# Mutating a nanobody against a MerR family transcriptional regulator

Target, from Comamonadaceae (possibly one domain of the protein): MSATADWTWLDAQRAVGEAELAQMCELSLAEVGELVDYGALMPRETEPRQFSAACIAPLREAVRLRRHYDLDLFTVSLILGYLQRIMQLEQQLRGLQAHVPHPHELPREGPGGWREPHA

Starting nanobody: QVQLQESGGGLVQAGGSLRLSCAASERNSSIEFMGWFRQGPGKEREFAAAISTSDGSTYYADSVKGRFTISRDNDKNTVYLQMNSLKPDDTAVYYCAAKLKGETYNVLIAELYNYWGQGTQVTVSS

Predicted complex (target, then binder):
């Protein structure tokens, strides 16, 4: 990886398998399964199961909180949902800022200048 | 606009059962999940159950798992919540909600749902 991790490699487009997700997030396969059963993770309809890599960062944060506060997995599932909502809102905010028709009145932040295109 | 209408609430003794229904005013192919949230006296609204409109997968909060069953009528825009072994702690207003297809991957968070019913009261006496 270059010295600068490039956010244009959005994790939403990349998929990871169940074992890779478990390993990267420091969870057992059984624990990943419980998160799926709670509806906190949505596998893609493929064989074998795959997950959006976009879930890795919020899931790692949720697992860190679990360890620090000794949380059960249902609580982790809720935290993961709010982290995903925060990420969604941050992406929407960046999209709104990029959409503002603002010729040179602000720092130059064209559609690839400071954030991902908005949905 | 999708409108959701709950029915089936009421008063029941602990250990009893109720079946809630939620009818959507129209079929909407953009709806990915339908679910139930509840809000007890002095409490925050919390997730109870959800069902996928695409493959019928079901999801439950720990507090209701094994006692509640969510189901969907394939020929109608209606979901049901069968509530068995009811406890006084299940006393709440139950809200039906629908979540549109999108980029979020979580069914538990009320803020991710786009359409809401008016709610139906369930009261479980001890």
């Amino acid at each position: 990886m270059s010295a600068t991790a490039d956010w244009t490699w959005l994790d939403a487009q990349r998929a990871v398998g169940e074992a890779e997700l478990a390993q990267m997030c420091e969870l057992s396969l059984a624990e990943v399964g419980e998160l799926v059963d709670y509806g906190a993770l949505m596998p893609r309809e493929t064989e074998p199961r795959q997950f959006s890599a976009a879930c890795i960062a919020p899931l790692r944060e949720a697992v860190r909180l679990r360890r620090h506060y000794d949380l059960d997995l249902f609580t982790v599932s809720l935290i993961l949902g709010y982290l995903q909502r925060i990420m969604q809102l941050e992406q929407q905010l960046r999209g709104l800022q990029a959409h503002v028709p603002h010729p040179h009145e602000l720092p130059r932040e064209g559609p690839g200048g400071w954030r991902e295109p908005h949905a | 606009q999708v409108q959701l209408q709950e029915s089936g609430g009421g008063l029941v003794q602990a250990g009893g059962s109720l079946r809630l229904s939620c009818a959507a005013s129209e079929r909407n192919s953009s709806i990915e999940f339908m679910g139930w949230f509840r809000q007890g006296p002095g409490k925050e609204r919390e997730f109870a159950a959800a069902i996928s409109t695409s493959d019928g997968s079901t999801y439950y909060a720990d507090s209701v798992k094994g006692r509640f069953t969510i189901s969907r009528d394939n020929d109608k825009n209606t979901v049901y919540l069968q509530m068995n072994s009811l406890k006084p702690d299940d006393t709440a207003v139950y809200y039906c909600a629908a979540k549109l297809k999108g980029e979020t991957y979580n069914v538990l968070i009320a803020e991710l749902y786009n359409y809401w019913g008016q709610g139906t009261q369930v009261t479980v006496s001890s």

The site combined the target's Tyr38 and the following loop, including Gly39 and Met42, with a helical face running from Phe74 to Gln88. The nanobody's CDR3 lay along that face and reached the loop, where CDR1 and CDR2 also made contact, while its framework residues Ala61 and Asp62 met target Phe74. Numbering is sequential along each chain and follows no antibody scheme.

All structures and changes in binding were computed, and none was measured. Each candidate was made from, and compared with, the best design so far, called the parent sequence.

## CDR3 along the helical face

Glu111Leu, in CDR3, was predicted to diminish binding greatly. The glutamate had only grazed target Tyr82 and Arg85, yet with leucine the nanobody could not be placed reliably. Losing a negative charge near the arginine may have mattered, though such light contacts hardly explain so large an effect.

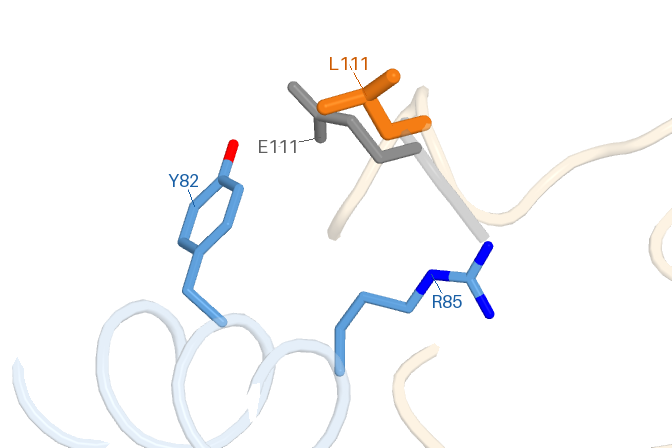
Glu111Leu beside target Tyr82 and Arg85, with the old side chain gray, the new one orange and target residues blue. Dashes in these pictures mark polar contacts in a single prediction; the discussion ignores those that don't recur across predictions.

With Asn106Ile, also in CDR3, the modelled interaction got much weaker. The asparagine had hydrogen-bonded to the backbone of target Ser77 and rested against Gly81; the mutant had no dependable binding arrangement. A helical glycine leaves nearby backbone accessible, which probably suited a small amide better than a branched hydrocarbon.

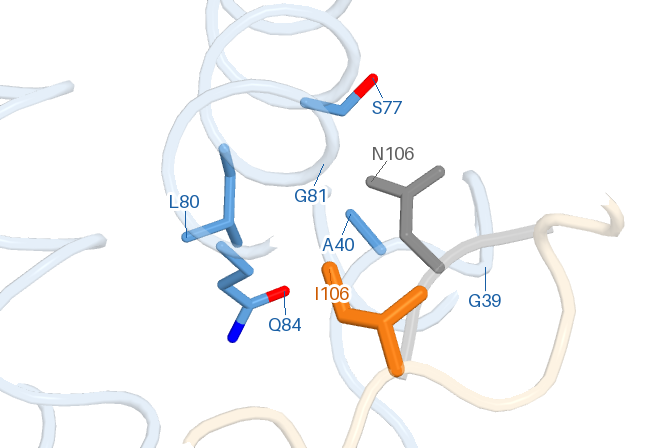
Asn106Ile with target Ser77, Gly81 and Gln84.

## CDR2 and CDR3 between the loop and the helix

The CDR2 mutation Tyr59Arg was predicted to be very harmful. The tyrosine had lain against target Tyr38, Gly39 and Met42, and its replacement left the complex uncertain. A long, flexible, charged side chain may have been a poor substitute for a flat ring.

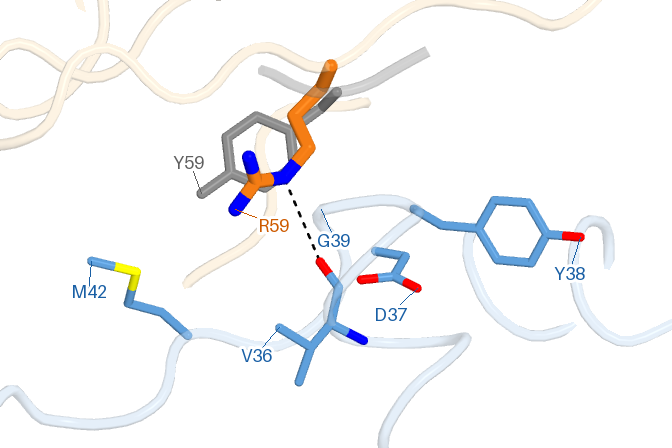
Tyr59Arg with target Tyr38, Gly39 and Met42.

Asn106Met sharply weakened the modelled interaction, and no trustworthy placement emerged. Methionine is unbranched, but like isoleucine it has no side-chain donor for the backbone of target Ser77, which pointed to the missing hydrogen bond as a shared cause.

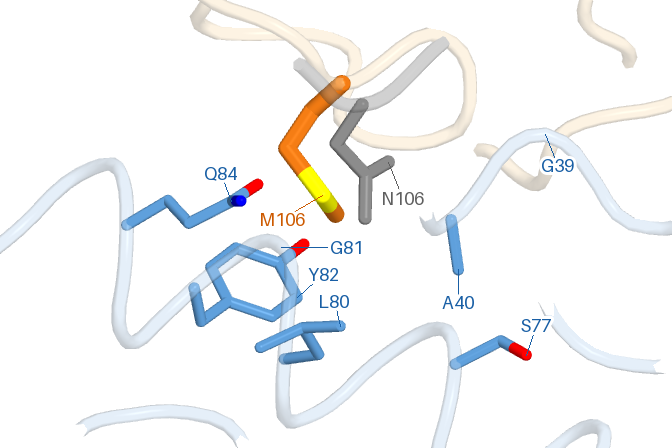
Asn106Met laid onto the earlier design's pose, near target Ser77, Leu80 and Gly81.

Leu108Ile, in CDR3, was predicted to diminish binding severely. The leucine had nestled against target Phe74, Ser77 and Leu78, whereas the mutant could not be positioned with confidence. The two residues are hydrophobic isomers, so shape was the likely issue: isoleucine branches closer to the backbone.

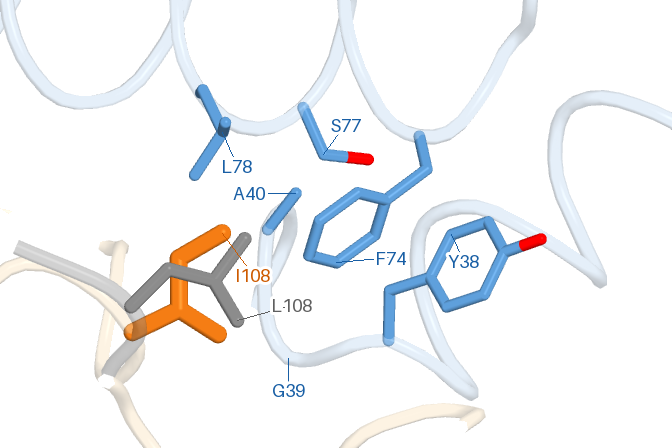
Leu108Ile among target Phe74, Ser77 and Leu78.

Tyr59His was predicted to boost binding and entered the parent sequence. Histidine kept contact with target Tyr38 and Gly39, gave up Met42, and added hydrogen bonds to the backbone of Asp37 and Gly39. Its smaller ring apparently preserved the flat surface while bringing polar atoms within reach of the main chain.

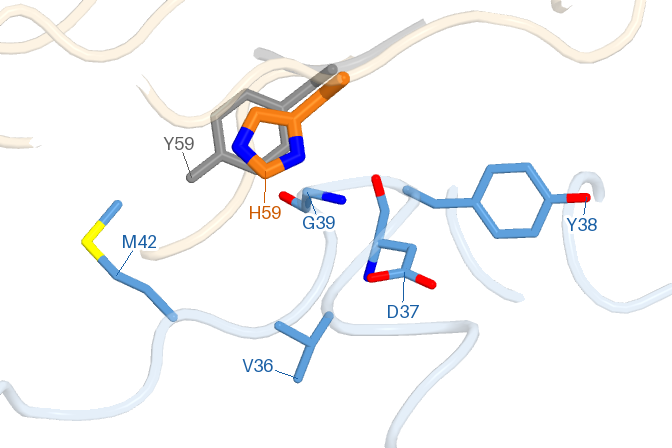
Tyr59His with target Asp37, Tyr38, Gly39 and Met42.

Leu108Met made the modelled interaction much weaker. In this parent the leucine touched target Ser77 and Leu78; methionine also reached Tyr38 and Phe74, and nanobody Asn106 gained contact with target Ala40. The contacts did not explain the loss, a reminder that touching more residues need not mean fitting better.

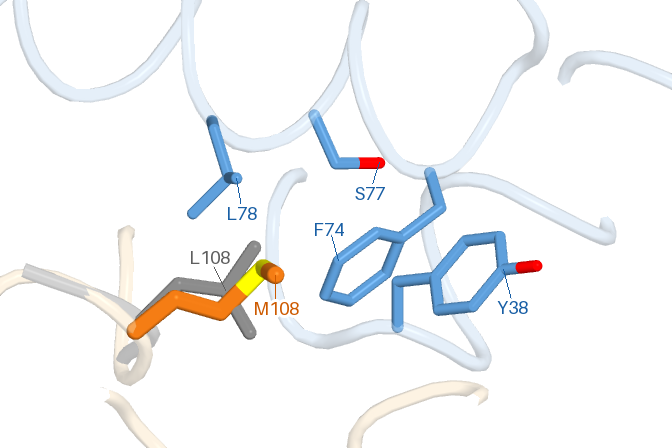
Leu108Met among target Tyr38, Phe74, Ser77 and Leu78.

## CDR3 around Asn106

Tyr105Val and Leu112Gly, made together in CDR3, were predicted to be helpful, and both joined His59 in the parent sequence. Tyrosine had touched target Met42 and Ser52, and valine kept only Met42. Leucine had brushed target Arg85 and Gln88, while glycine made no lasting contact. Nanobody Ile109 also lost target Leu78. Shedding bulk may have let CDR3 settle more comfortably, but neither mutation could be credited alone.

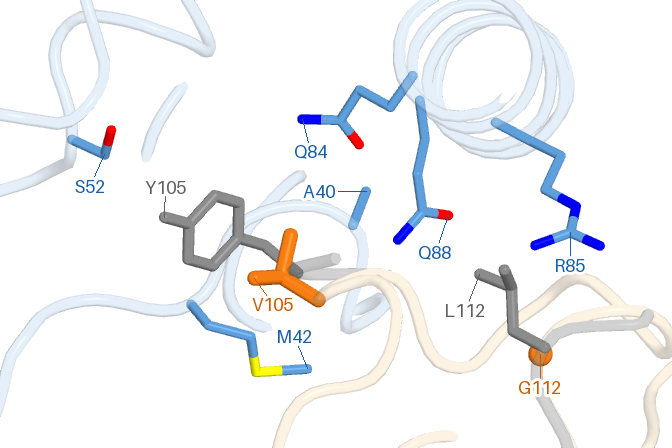
Tyr105Val and Leu112Gly with target Met42, Ser52, Arg85 and Gln88.

The candidate carrying Asn106Ser and Leu108Ile was predicted to bind far more weakly. Serine lacked the hydrogen bond to target Ser77 and only skimmed Gly39, Ala40, Gly81 and Gln84. Isoleucine kept target Ser77 and Leu78 but lost Tyr38, which leucine reached in this parent. Nanobody His59 did gain a hydrogen bond to the backbone of target Val36. Serine may have been too short, although Leu108Ile had already been unfavorable alone.

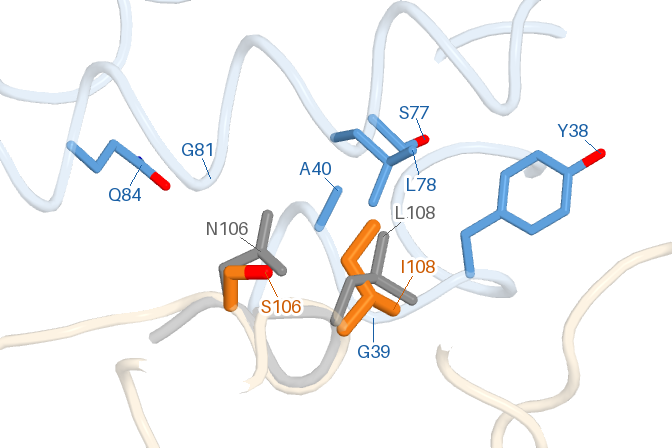
Asn106Ser and Leu108Ile with target Tyr38, Ser77, Leu78 and Gly81.

Val105Thr with Asn106Met was predicted to diminish binding. Threonine exchanged target Met42 for Ala40, Leu41 and a hydrogen bond to Gln84. Methionine lay against target Gln84 and Arg85, without asparagine's hold on Ser77 and Gly81. Nanobody Val107 lost both its packing and its backbone hydrogen bond with target Gly39, suggesting that this stretch of CDR3 had shifted.

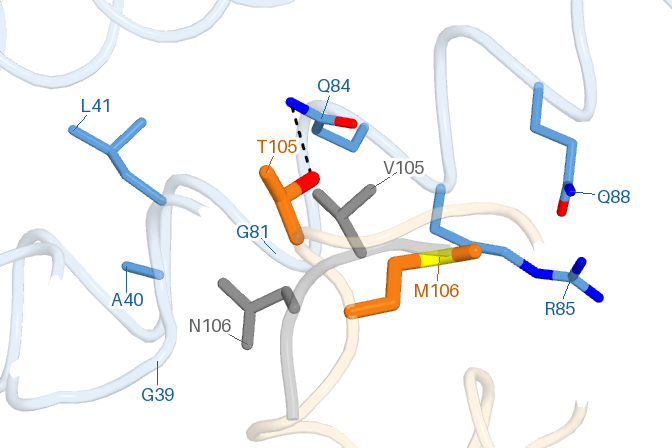
Val105Thr and Asn106Met with target Ala40, Leu41, Gln84 and Arg85.

When the reversion His59Tyr was paired with Asn106Phe, the modelled interaction got much weaker, and no reliable complex resulted. The pair removed the side chains that had bonded to the target backbone at Asp37, Gly39 and Ser77, so both mutations plausibly contributed.

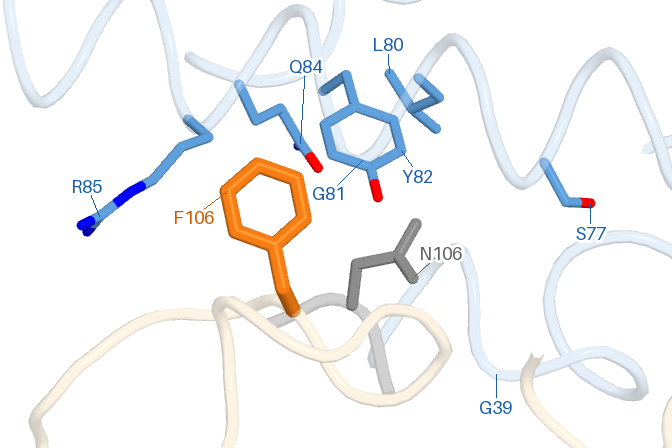
Asn106Phe laid onto the earlier design's pose, near target Ser77, Gly81 and Gln84.

## CDR1 beside target Met42

Phe33His was predicted to boost binding and was carried into the parent sequence. Phenylalanine had rested against target Met42, which the smaller, more polar histidine scarcely reached. The new contacts appeared in CDR3: Glu103 hydrogen-bonded to target Gln88, Val105 met target Arg85, and Asn106 bonded through its backbone to target Gln84 while losing contact with Gly81. The benefit therefore seemed indirect, perhaps a reseating of CDR3 along the helix.

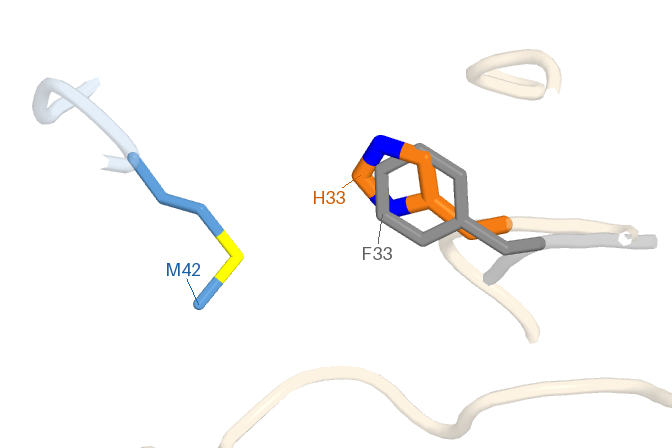
Phe33His beside target Met42.

## CDR2 and CDR3 around target Gly39 and Ser77

On this new parent, His59Tyr with Asn106Phe was predicted to be very harmful. His59 had retained its bonds to the target backbone, while Asn106 had touched target Ala40 and bonded to Ser77 and Gln84. Without them the placement was again uncertain, so His33 did not appear to make room for the larger rings.

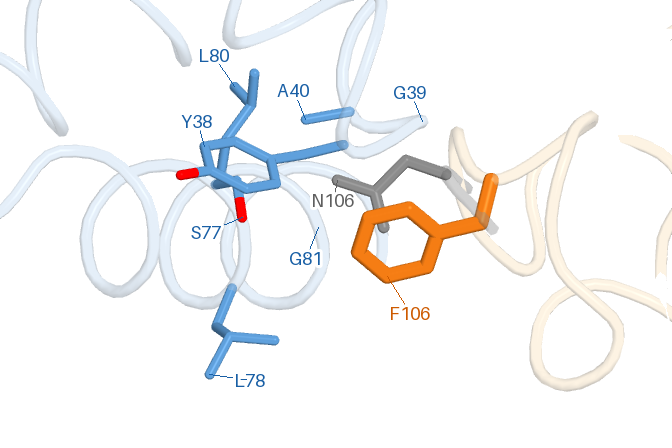
Asn106Phe with target Ala40, Ser77 and Gly81.

His59Tyr combined with Leu108Ile greatly weakened the modelled interaction. Tyrosine still touched target Tyr38 and Gly39 but made none of histidine's hydrogen bonds. Isoleucine kept leucine's contacts with target Gly39, Ala40, Phe74, Ser77 and Leu78 and added Tyr38. Elsewhere, nanobody Val107 gained target Met42, and nanobody Ile109 lost target Leu78. The outcome agreed with the earlier single mutations, which favored histidine at 59 and leucine at 108.

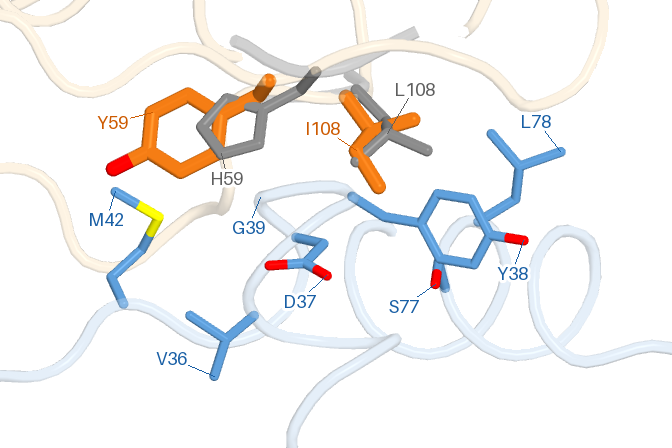
His59Tyr and Leu108Ile with target Asp37, Tyr38, Gly39, Ser77 and Leu78.

Leu108Phe was predicted to diminish binding steeply. Leucine had bridged the target's loop, at Gly39 and Ala40, and its helix, at Phe74, Ser77 and Leu78; phenylalanine yielded no credible arrangement. The rigid ring was perhaps too bulky for that space.

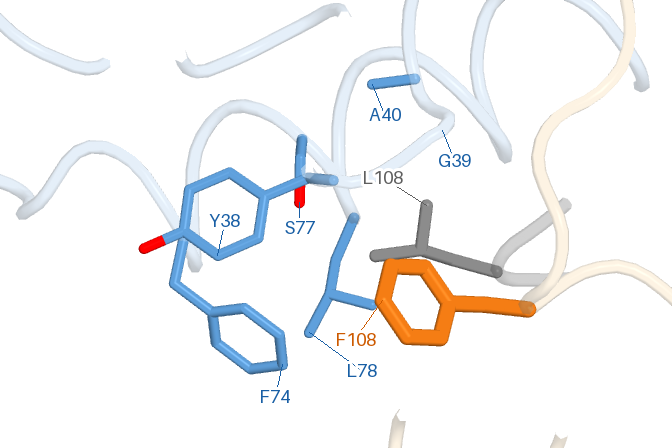
Leu108Phe among target Gly39, Ala40, Phe74, Ser77 and Leu78.

Thr58Arg with Asn106Leu was predicted to be highly harmful, and the binding geometry was unresolved. The CDR2 threonine had made only glancing contact with target Asp37, whereas the asparagine had bonded to target Ser77 and Gln84. Loss of the amide was a plausible cause, but the arginine's share could not be separated.

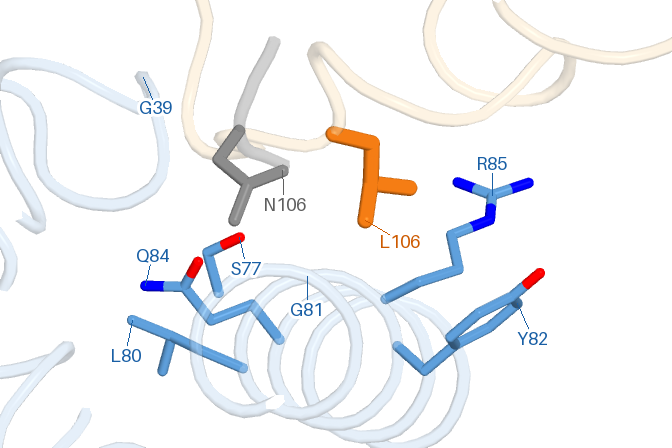
Asn106Leu with target Ser77, Gly81 and Gln84.

## The whole interface

The best design carried Phe33His, Tyr59His, Tyr105Val and Leu112Gly: QVQLQESGGGLVQAGGSLRLSCAASERNSSIEHMGWFRQGPGKEREFAAAISTSDGSTHYADSVKGRFTISRDNDKNTVYLQMNSLKPDDTAVYYCAAKLKGETVNVLIAEGYNYWGQGTQVTVSS

It was predicted to bind far better than the starting nanobody, and its interface was modelled with confidence.

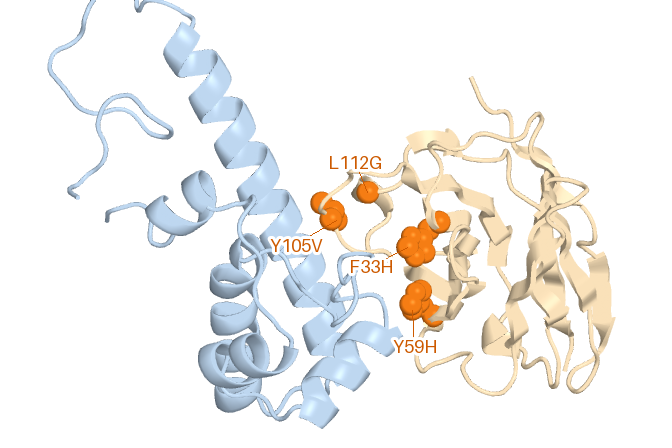
The final complex, with the target pale blue, the nanobody pale orange and side chains that differ from the start as orange spheres.

The predictions favored compact polar side chains able to reach the target's backbone: histidine at binder position 59 for Asp37 and Gly39, and asparagine at 106 for Ser77. Beside them lay a hydrophobic stretch of CDR3, where Val107 paired backbones with target Gly39, Leu108 fitted between loop and helix, and Ile109 covered target Leu78, Gly81 and Tyr82. Shape seemed decisive at 108, since leucine far outperformed isoleucine, methionine and phenylalanine.

Around this center, the predictions preferred histidine at 33 and the smaller pair Val105 and Gly112. They also favored keeping Glu111, which ended against target Arg85. Other nanobody contacts went untested: Ser54 bonded to target Glu45, Glu103 and Thr104 bonded to target Gln88, and Ala61 and Asp62 met target Phe74, the aspartate also bonding to target Tyr38.

The changes to avoid, by these predictions, were arginine or a return to tyrosine at 59, leucine at 111, and reshaping Leu108. Every candidate that replaced Asn106 also fared worse, though only isoleucine and methionine were tried alone. On this target, extra hydrophobic contact appeared to be a poor trade for a well-placed hydrogen bond to the backbone.